# A helical minibinder against a Mov34/MPN/PAD-1 family protein

The target, a Mov34/MPN/PAD-1 family protein from Actinomycetota: MVISAAVRGAIAAHARAELPNEACGLLLLEGDVAVEYVPAENASPSPFYFELRLDPVVWAEIGDRDVEQAVVHSHVSSAPRPSRTDVERIGLWRDQPYLVYSVRLDELAAWQIGDTGVVSIPLTRDTHNV

The starting binder, 78 residues long: MSKAVRDFAELFVEKVSEYKRKFKNGELTVRQAQAIVLVLLLMAEQLLRESTDPGDRRIVQDIFDYLMKLRAKVDALA

The two are predicted to dock like this:
């Protein structure tokens, strides 16, 4: 997966703005390229998992685009890796790219969560505009 | 029926009808079909979390179940 500094920075900025809470949102993909971050509300009543909520108008606009969806959420302190609870609650995000940003570590990691478990997806920076 | 559920049901009918027509006519890729089905599923899941009226929940659950079957059919074409 390829991600620009601008898109990564939007994830980081949102995650910091939501402190002390976890942030979540959508990462929109064109093939292997992350083209946009859409910040969402985390509607979870629990600090141990997230529940992504978006305005229905925003959902409809995404549905009209030629993009795929990945989910992003943040950890305040822990490593940028899905917890056991995240894996158990994967639901509709199964077989989609799954990203975790660690605020404390300033690290973003991508994962695929499926029948064979949790597998790291390589993240590379967009080298087009150094 | 709440406004949110009515609006979603209308969107669902419109989007599925439009995308089935486009797919039959070769105007839509499998990847595009997968993406819109996932968006509709995510909207339905969100509505189920937010709806308390049993009638509204039944409507959204029926749509969700239909979309899960559609997702399986579309994924088999990938």
């Amino acid at each position: 997966m390829v991600i620009s500094a601008a898109v990564r920075g939007a994830i980081a900025a949102h995650a910091r703005a939501e402190l002390p809470n976890e942030a979540c949102g959508l990462l929109l993909l064109e093939g292997d390229v992350a083209v946009e971050y859409v910040p969402a509300e985390n509607a979870s009543p629990s600090p141990f998992y997230f529940e992504l909520r978006l305005d229905p108008v925003v959902w409809a606009e995404i549905g009209d685009r030629d993009v795929e969806q990945a989910v992003v959420h943040s950890h305040v302190s822990s490593a940028p890796r899905p917890s056991r609870t995240d894996v158990e609650r994967i639901g509709l995000w199964r077989d989609q790219p799954y990203l975790v940003y660690s605020v404390r570590l300033d690290e973003l990691a991508a994962w695929q969560i499926g029948d064979t478990g949790v597998v790291s997806i390589p993240l590379t920076r967009d080298t087009h505009n150094v | 029926m709440s406004k949110a559920v009515r609006d979603f049901a209308e969107l669902f009918v419109e989007k599925v009808s439009e995308y089935k027509r486009k797919f039959k006519n070769g105007e839509l890729t499998v990847r595009q079909a997968q993406a819109i089905v996932l968006v509709l599923l995510l909207m339905a899941e969100q509505l189920l979390r937010e709806s308390t009226d049993p009638g509204d929940r039944r409507i959204v659950q029926d749509i969700f179940d239909y979309l899960m079957k559609l997702r399986a059919k579309v994924d088999a074409l990938a």

The site centered on a hydrophobic surface formed by target W59, L92 and W93. To one side lay a target loop carrying E51 and R53, and to the other an acidic rim of D64, D66 and E68. The binder laid its second helix across this site, while its first and third helices reached the edges.

Nothing was measured in a laboratory: every structure and effect described here was computed. Each mutant was made from the running best binder, initially the starting design, and compared with it.

## Target W59 and the adjoining loop

M43K/R49M was predicted to be harmful. Binder R49 had formed a salt bridge with target E51 and a hydrogen bond to the backbone of target L52, whereas methionine only grazed E51. Binder K43 still rested against target W59 but brought a charge to a nonpolar contact. Either mutation could have caused the loss.

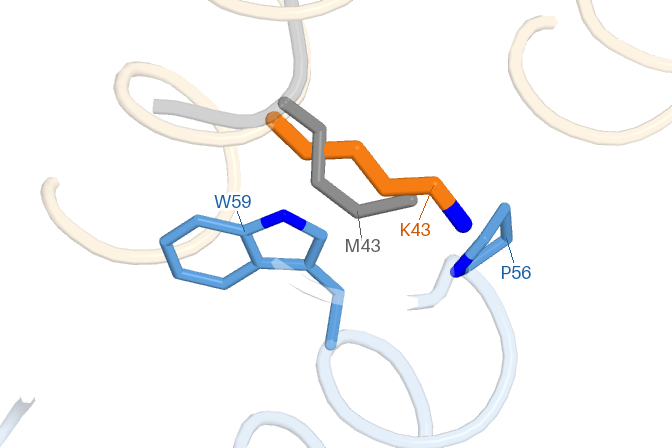
M43K beside target P56 and W59, with the old side chain in gray, the new one in orange and target residues in blue. Here and below, any dashes link polar atoms that lie close in one sampled model; the discussion ignores those that don't recur across predictions.

Q46D was also disfavored by the calculation. The glutamine had lain against target R53 and hydrogen-bonded to target W59 and the L54 backbone. Aspartate kept only the bond to W59, probably because it is shorter and lacks an amide donor.

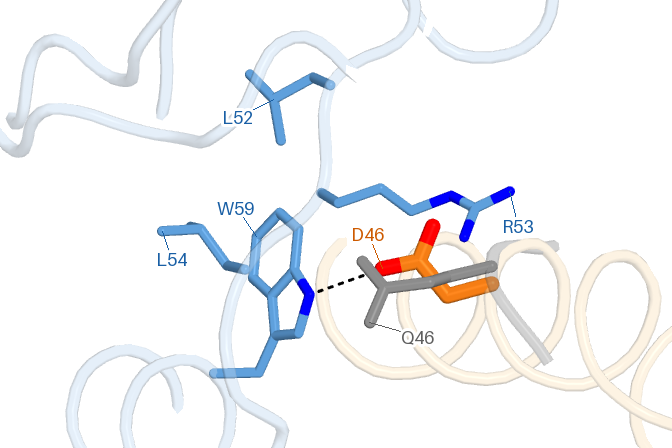
Q46D with target L52, R53, L54 and W59.

## Around target L92

L38I/R71N gave a large predicted loss. Binder L38 had nestled against target L92 and Q96, but isoleucine, which branches closer to the backbone, only skimmed them. On the third helix, N71 lost the arginine's hydrogen bond to the target L92 backbone. Binder V39 also parted from target W59, and binder F64 from target L92.

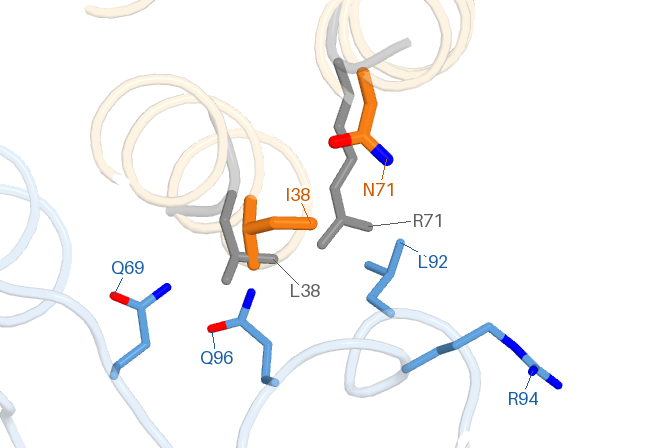
L38I/R71N with target Q69, L92, R94 and Q96.

L38I/F64I was expected to reduce affinity. Neither isoleucine kept its predecessor's contact with target L92, and binder R71 lost its hydrogen bond there too. Hydrophobic character alone was apparently insufficient without suitable shape and reach.

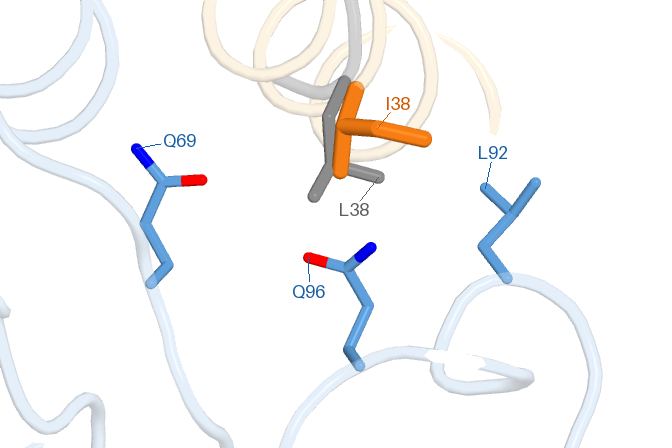
L38I with target Q69, L92 and Q96.

R49I/R71M was expected to be a much weaker binder. It removed two arginines that had bonded to separate target loops, one at E51 and L52, the other at L92. The calculation could not place this mutant reliably, so its new contacts could not be interpreted.

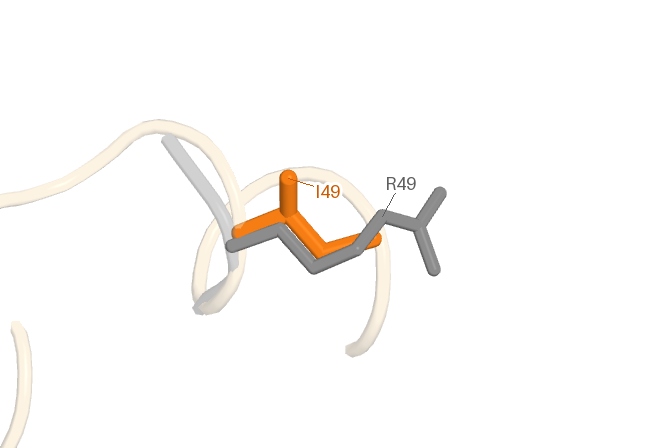
R49I, with the old binder laid onto the new pose.

The calculation disfavored V39S/R71M. Binder V39 had fitted against target W59, G63 and Q69, which the small, polar serine scarcely reached, and binder M71 made no lasting contact. Poorer packing at position 39 was a plausible cause, although that mutation was not tested alone.

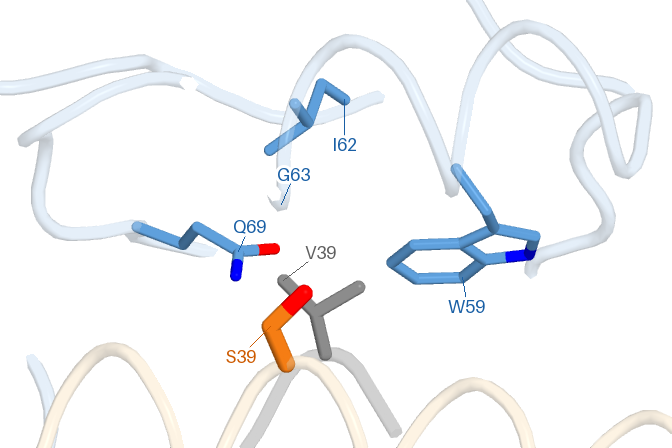
V39S with target W59, I62, G63 and Q69.

## The hydrophobic center and its edges

L42P/E45D was a predicted loss. Binder P42 retained the leucine's contacts with target W59, L92 and W93, and binder D45 still met target L92, so the contacts offered little explanation. Both replacements are shorter and less suited to the middle of a helix, which may have mattered.

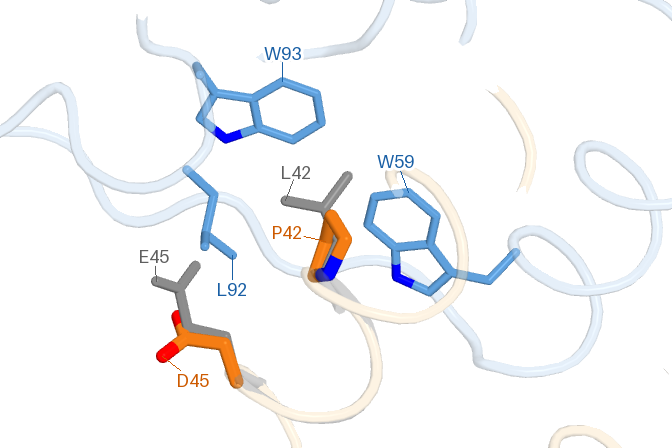
L42P/E45D with target W59, L92 and W93.

R31Y/M43D was predicted to be very harmful. Binder R31 had leaned on target E68, and binder M43 on target W59, but the mutant had no dependable modelled position. A carboxylate would probably be costly to bury against tryptophan, though the tyrosine may also have contributed.

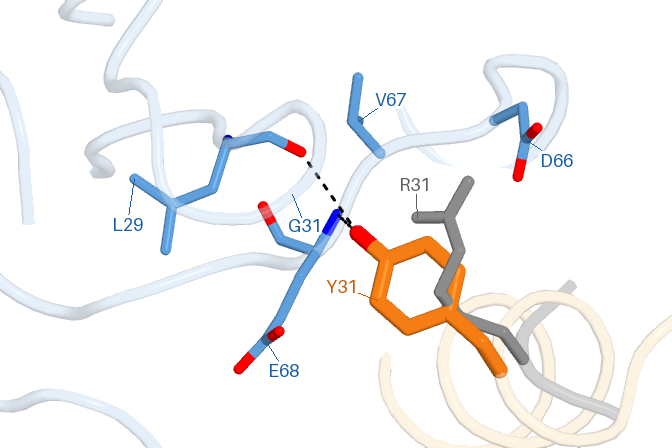
R31Y with target L29, G31, D66, V67 and E68.

R71V was predicted to be harmless, but brought no gain and was not kept. Valine gave up the hydrogen bond to the target L92 backbone and formed nothing lasting in its place. That bond therefore seemed dispensable, which cast suspicion on the partner mutations in the earlier pairs involving binder position 71.

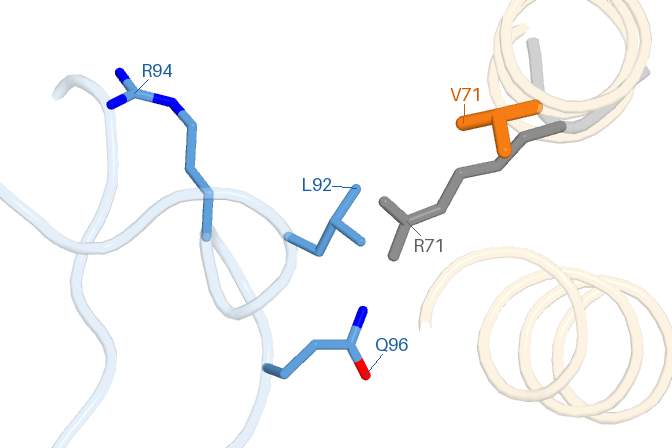
R71V with target L92, R94 and Q96.

L42V was expected to reduce affinity sharply. Valine still touched target W59, L92 and W93, but binder R31, V39 and Q46 lost contacts with target E68, G63 and R53, respectively, and binder E18 approached the like-charged target D64. The shorter side chain may have changed how the binder sat. The contacts did not explain why the proline-containing mutant had suffered less.

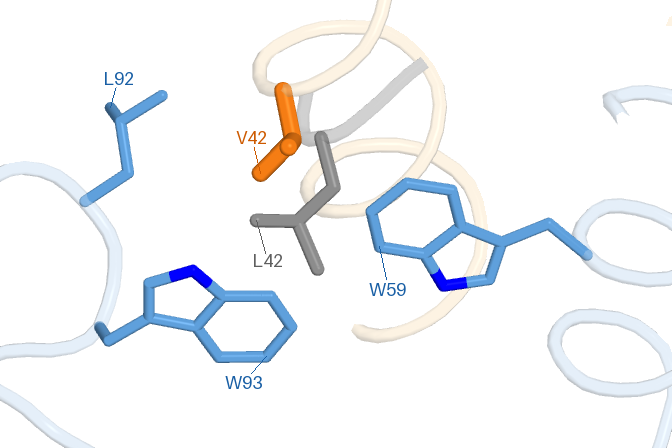
L42V with target W59, L92 and W93.

A large predicted loss also followed from L38A. Alanine no longer reached target L92 and only brushed target Q96, while binder F64 and R71 both let go of L92. Together with the two isoleucine-containing mutants, this suggested that leucine's length and shape at position 38 helped seat the binder against that loop.

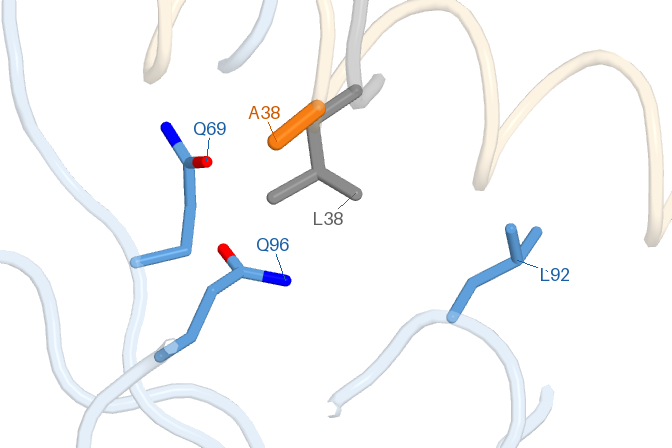
L38A with target Q69, L92 and Q96.

E50W was strongly disfavored by the calculation. Tryptophan gave up the salt bridge to target R53 while touching target A43, E51 and R53 and hydrogen-bonding to E51. Meanwhile, binder Q46 lost its bond to target W59, and binder R49 its bond to the target L52 backbone. The bulky ring seemed to gain contacts at its neighbors' expense.

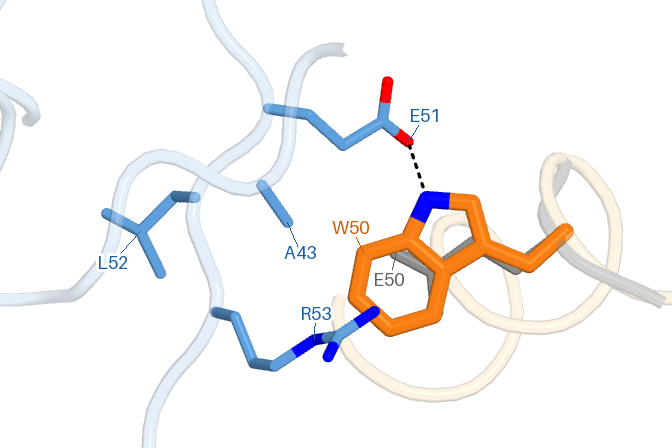
E50W with target A43, E51, L52 and R53, the old binder laid onto the new pose.

## Along the second helix from the acidic rim

R31N was predicted to be helpful and became the running best. Arginine had lain against target E68, whereas asparagine hardly reached it, so the contacts did not account for the gain. An opposite charge near an acidic residue need not be an asset.

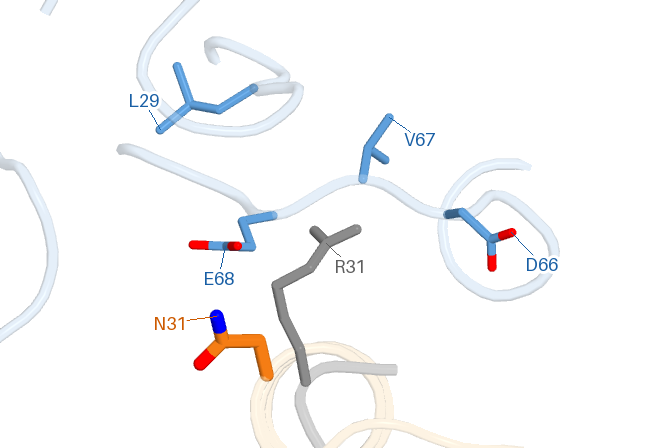
R31N with target L29, D66, V67 and E68.

On this background, I36L/L41I was expected to weaken binding greatly. Binder L36 settled against target G63, which isoleucine had only grazed. Binder I41 kept the contact with target L92, and binder M68 gained one there. These added contacts left the loss unexplained, and neither mutation could be singled out.

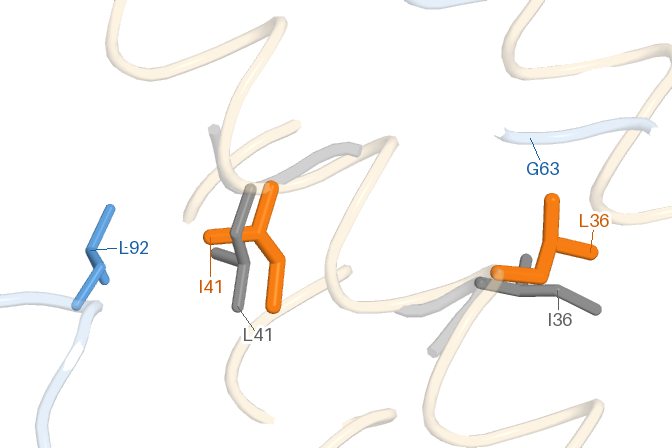
I36L/L41I with target G63 and L92.

A35E was predicted to be harmful. Binder A35 had sat against target E68, so glutamate brought two negative charges together, and repulsion was the likely cost. Binder V39 also lost its contact with target Q69.

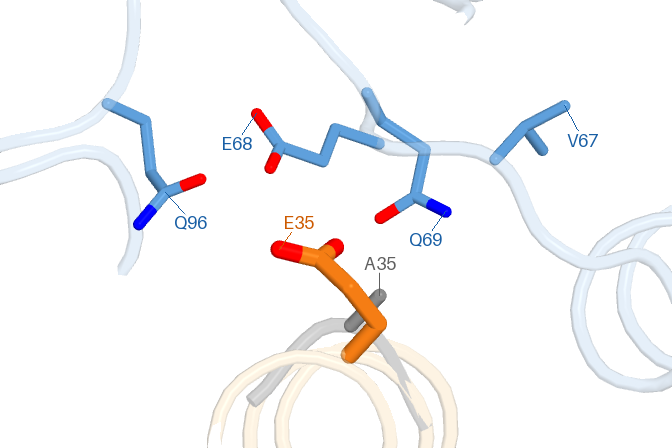
A35E with target V67, E68, Q69 and Q96.

A35P/I36K was expected to enhance affinity, and both mutations joined R31N in the running best. Binder P35 extended the alanine's contact with target E68 to V67, and its backbone hydrogen-bonded to target Q69. Where isoleucine had only grazed target G63, binder K36 bonded to the backbones of target G63 and R65 and formed a salt bridge with target D66. Binder M43 also reached target P56. Lysine suits a rim rich in carbonyls and carboxylates, but this mutant did not separate the two contributions.

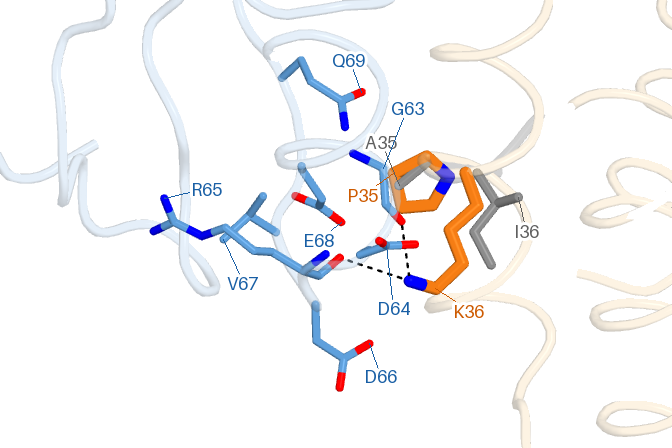
A35P/I36K with the target stretch from G63 to Q69.

E50M left the predicted affinity about unchanged and was not carried forward. Methionine stayed against target R53 without the salt bridge, and binder R49 lost its bond to the target L52 backbone. The charge at binder position 50 thus appeared optional, pointing to bulk as the tryptophan's problem.

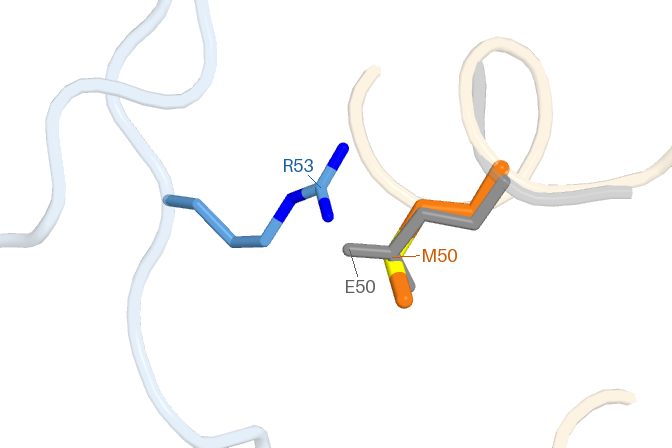
E50M with target R53.

Q32R/P35A was neutral in the calculation, and the running best stood. Binder Q32 had hydrogen-bonded to target D66, whereas arginine bonded to that residue's backbone and formed salt bridges with target D66 and E68. Binder A35 kept only the proline's contact with target E68. Elsewhere, binder L38 regained target L92 and binder M43 lost target P56. Gains and losses may have cancelled, or the proline may have mattered little.

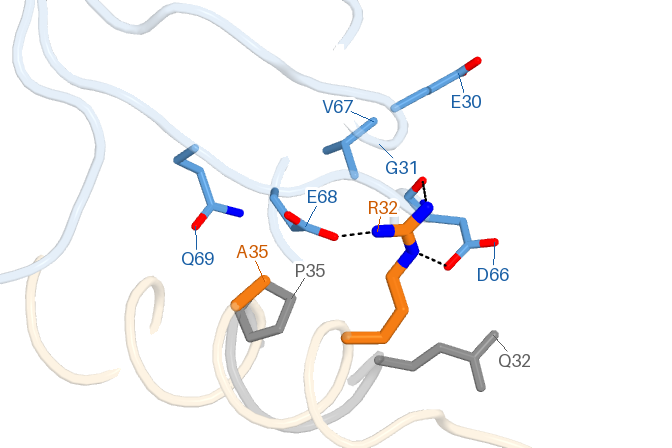
Q32R/P35A with target E30, G31 and D66 to Q69.

## The whole interface

The best design overall was R31N/A35P/I36K, which was expected to be a much stronger binder than the starting design.

Its sequence: MSKAVRDFAELFVEKVSEYKRKFKNGELTVNQAQPKVLVLLLMAEQLLRESTDPGDRRIVQDIFDYLMKLRAKVDALA

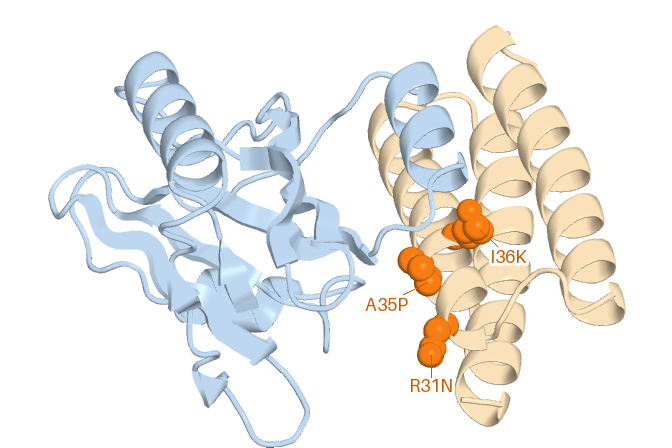
The final complex, with the target in pale blue, the binder in pale orange and the side chains that differ from the start as orange spheres.

The predictions favored a second helix with a closely fitted hydrophobic face. Leucines at binder positions 38 and 42 had the clearest support, covering target Q96, W59, L92 and W93 between them. Evidence for binder V39, L41 and M43 came only from paired mutations. Beside this core, the calculation preferred glutamine's hydrogen bonds at binder position 46, and both mutants lacking R49 fared poorly. Position 50 accepted a flexible glutamate or methionine, and position 71 did not need arginine.

At the target's acidic rim, the favored binder carried asparagine at 31, proline at 35 and lysine at 36, with alanine at 35 serving about as well alongside arginine at 32. The predictions argued against shortening or rebranching the core leucines, placing an acid at 35 or 46, crowding position 50 with tryptophan and, less certainly, putting polar or charged side chains at 39 and 43 against target W59.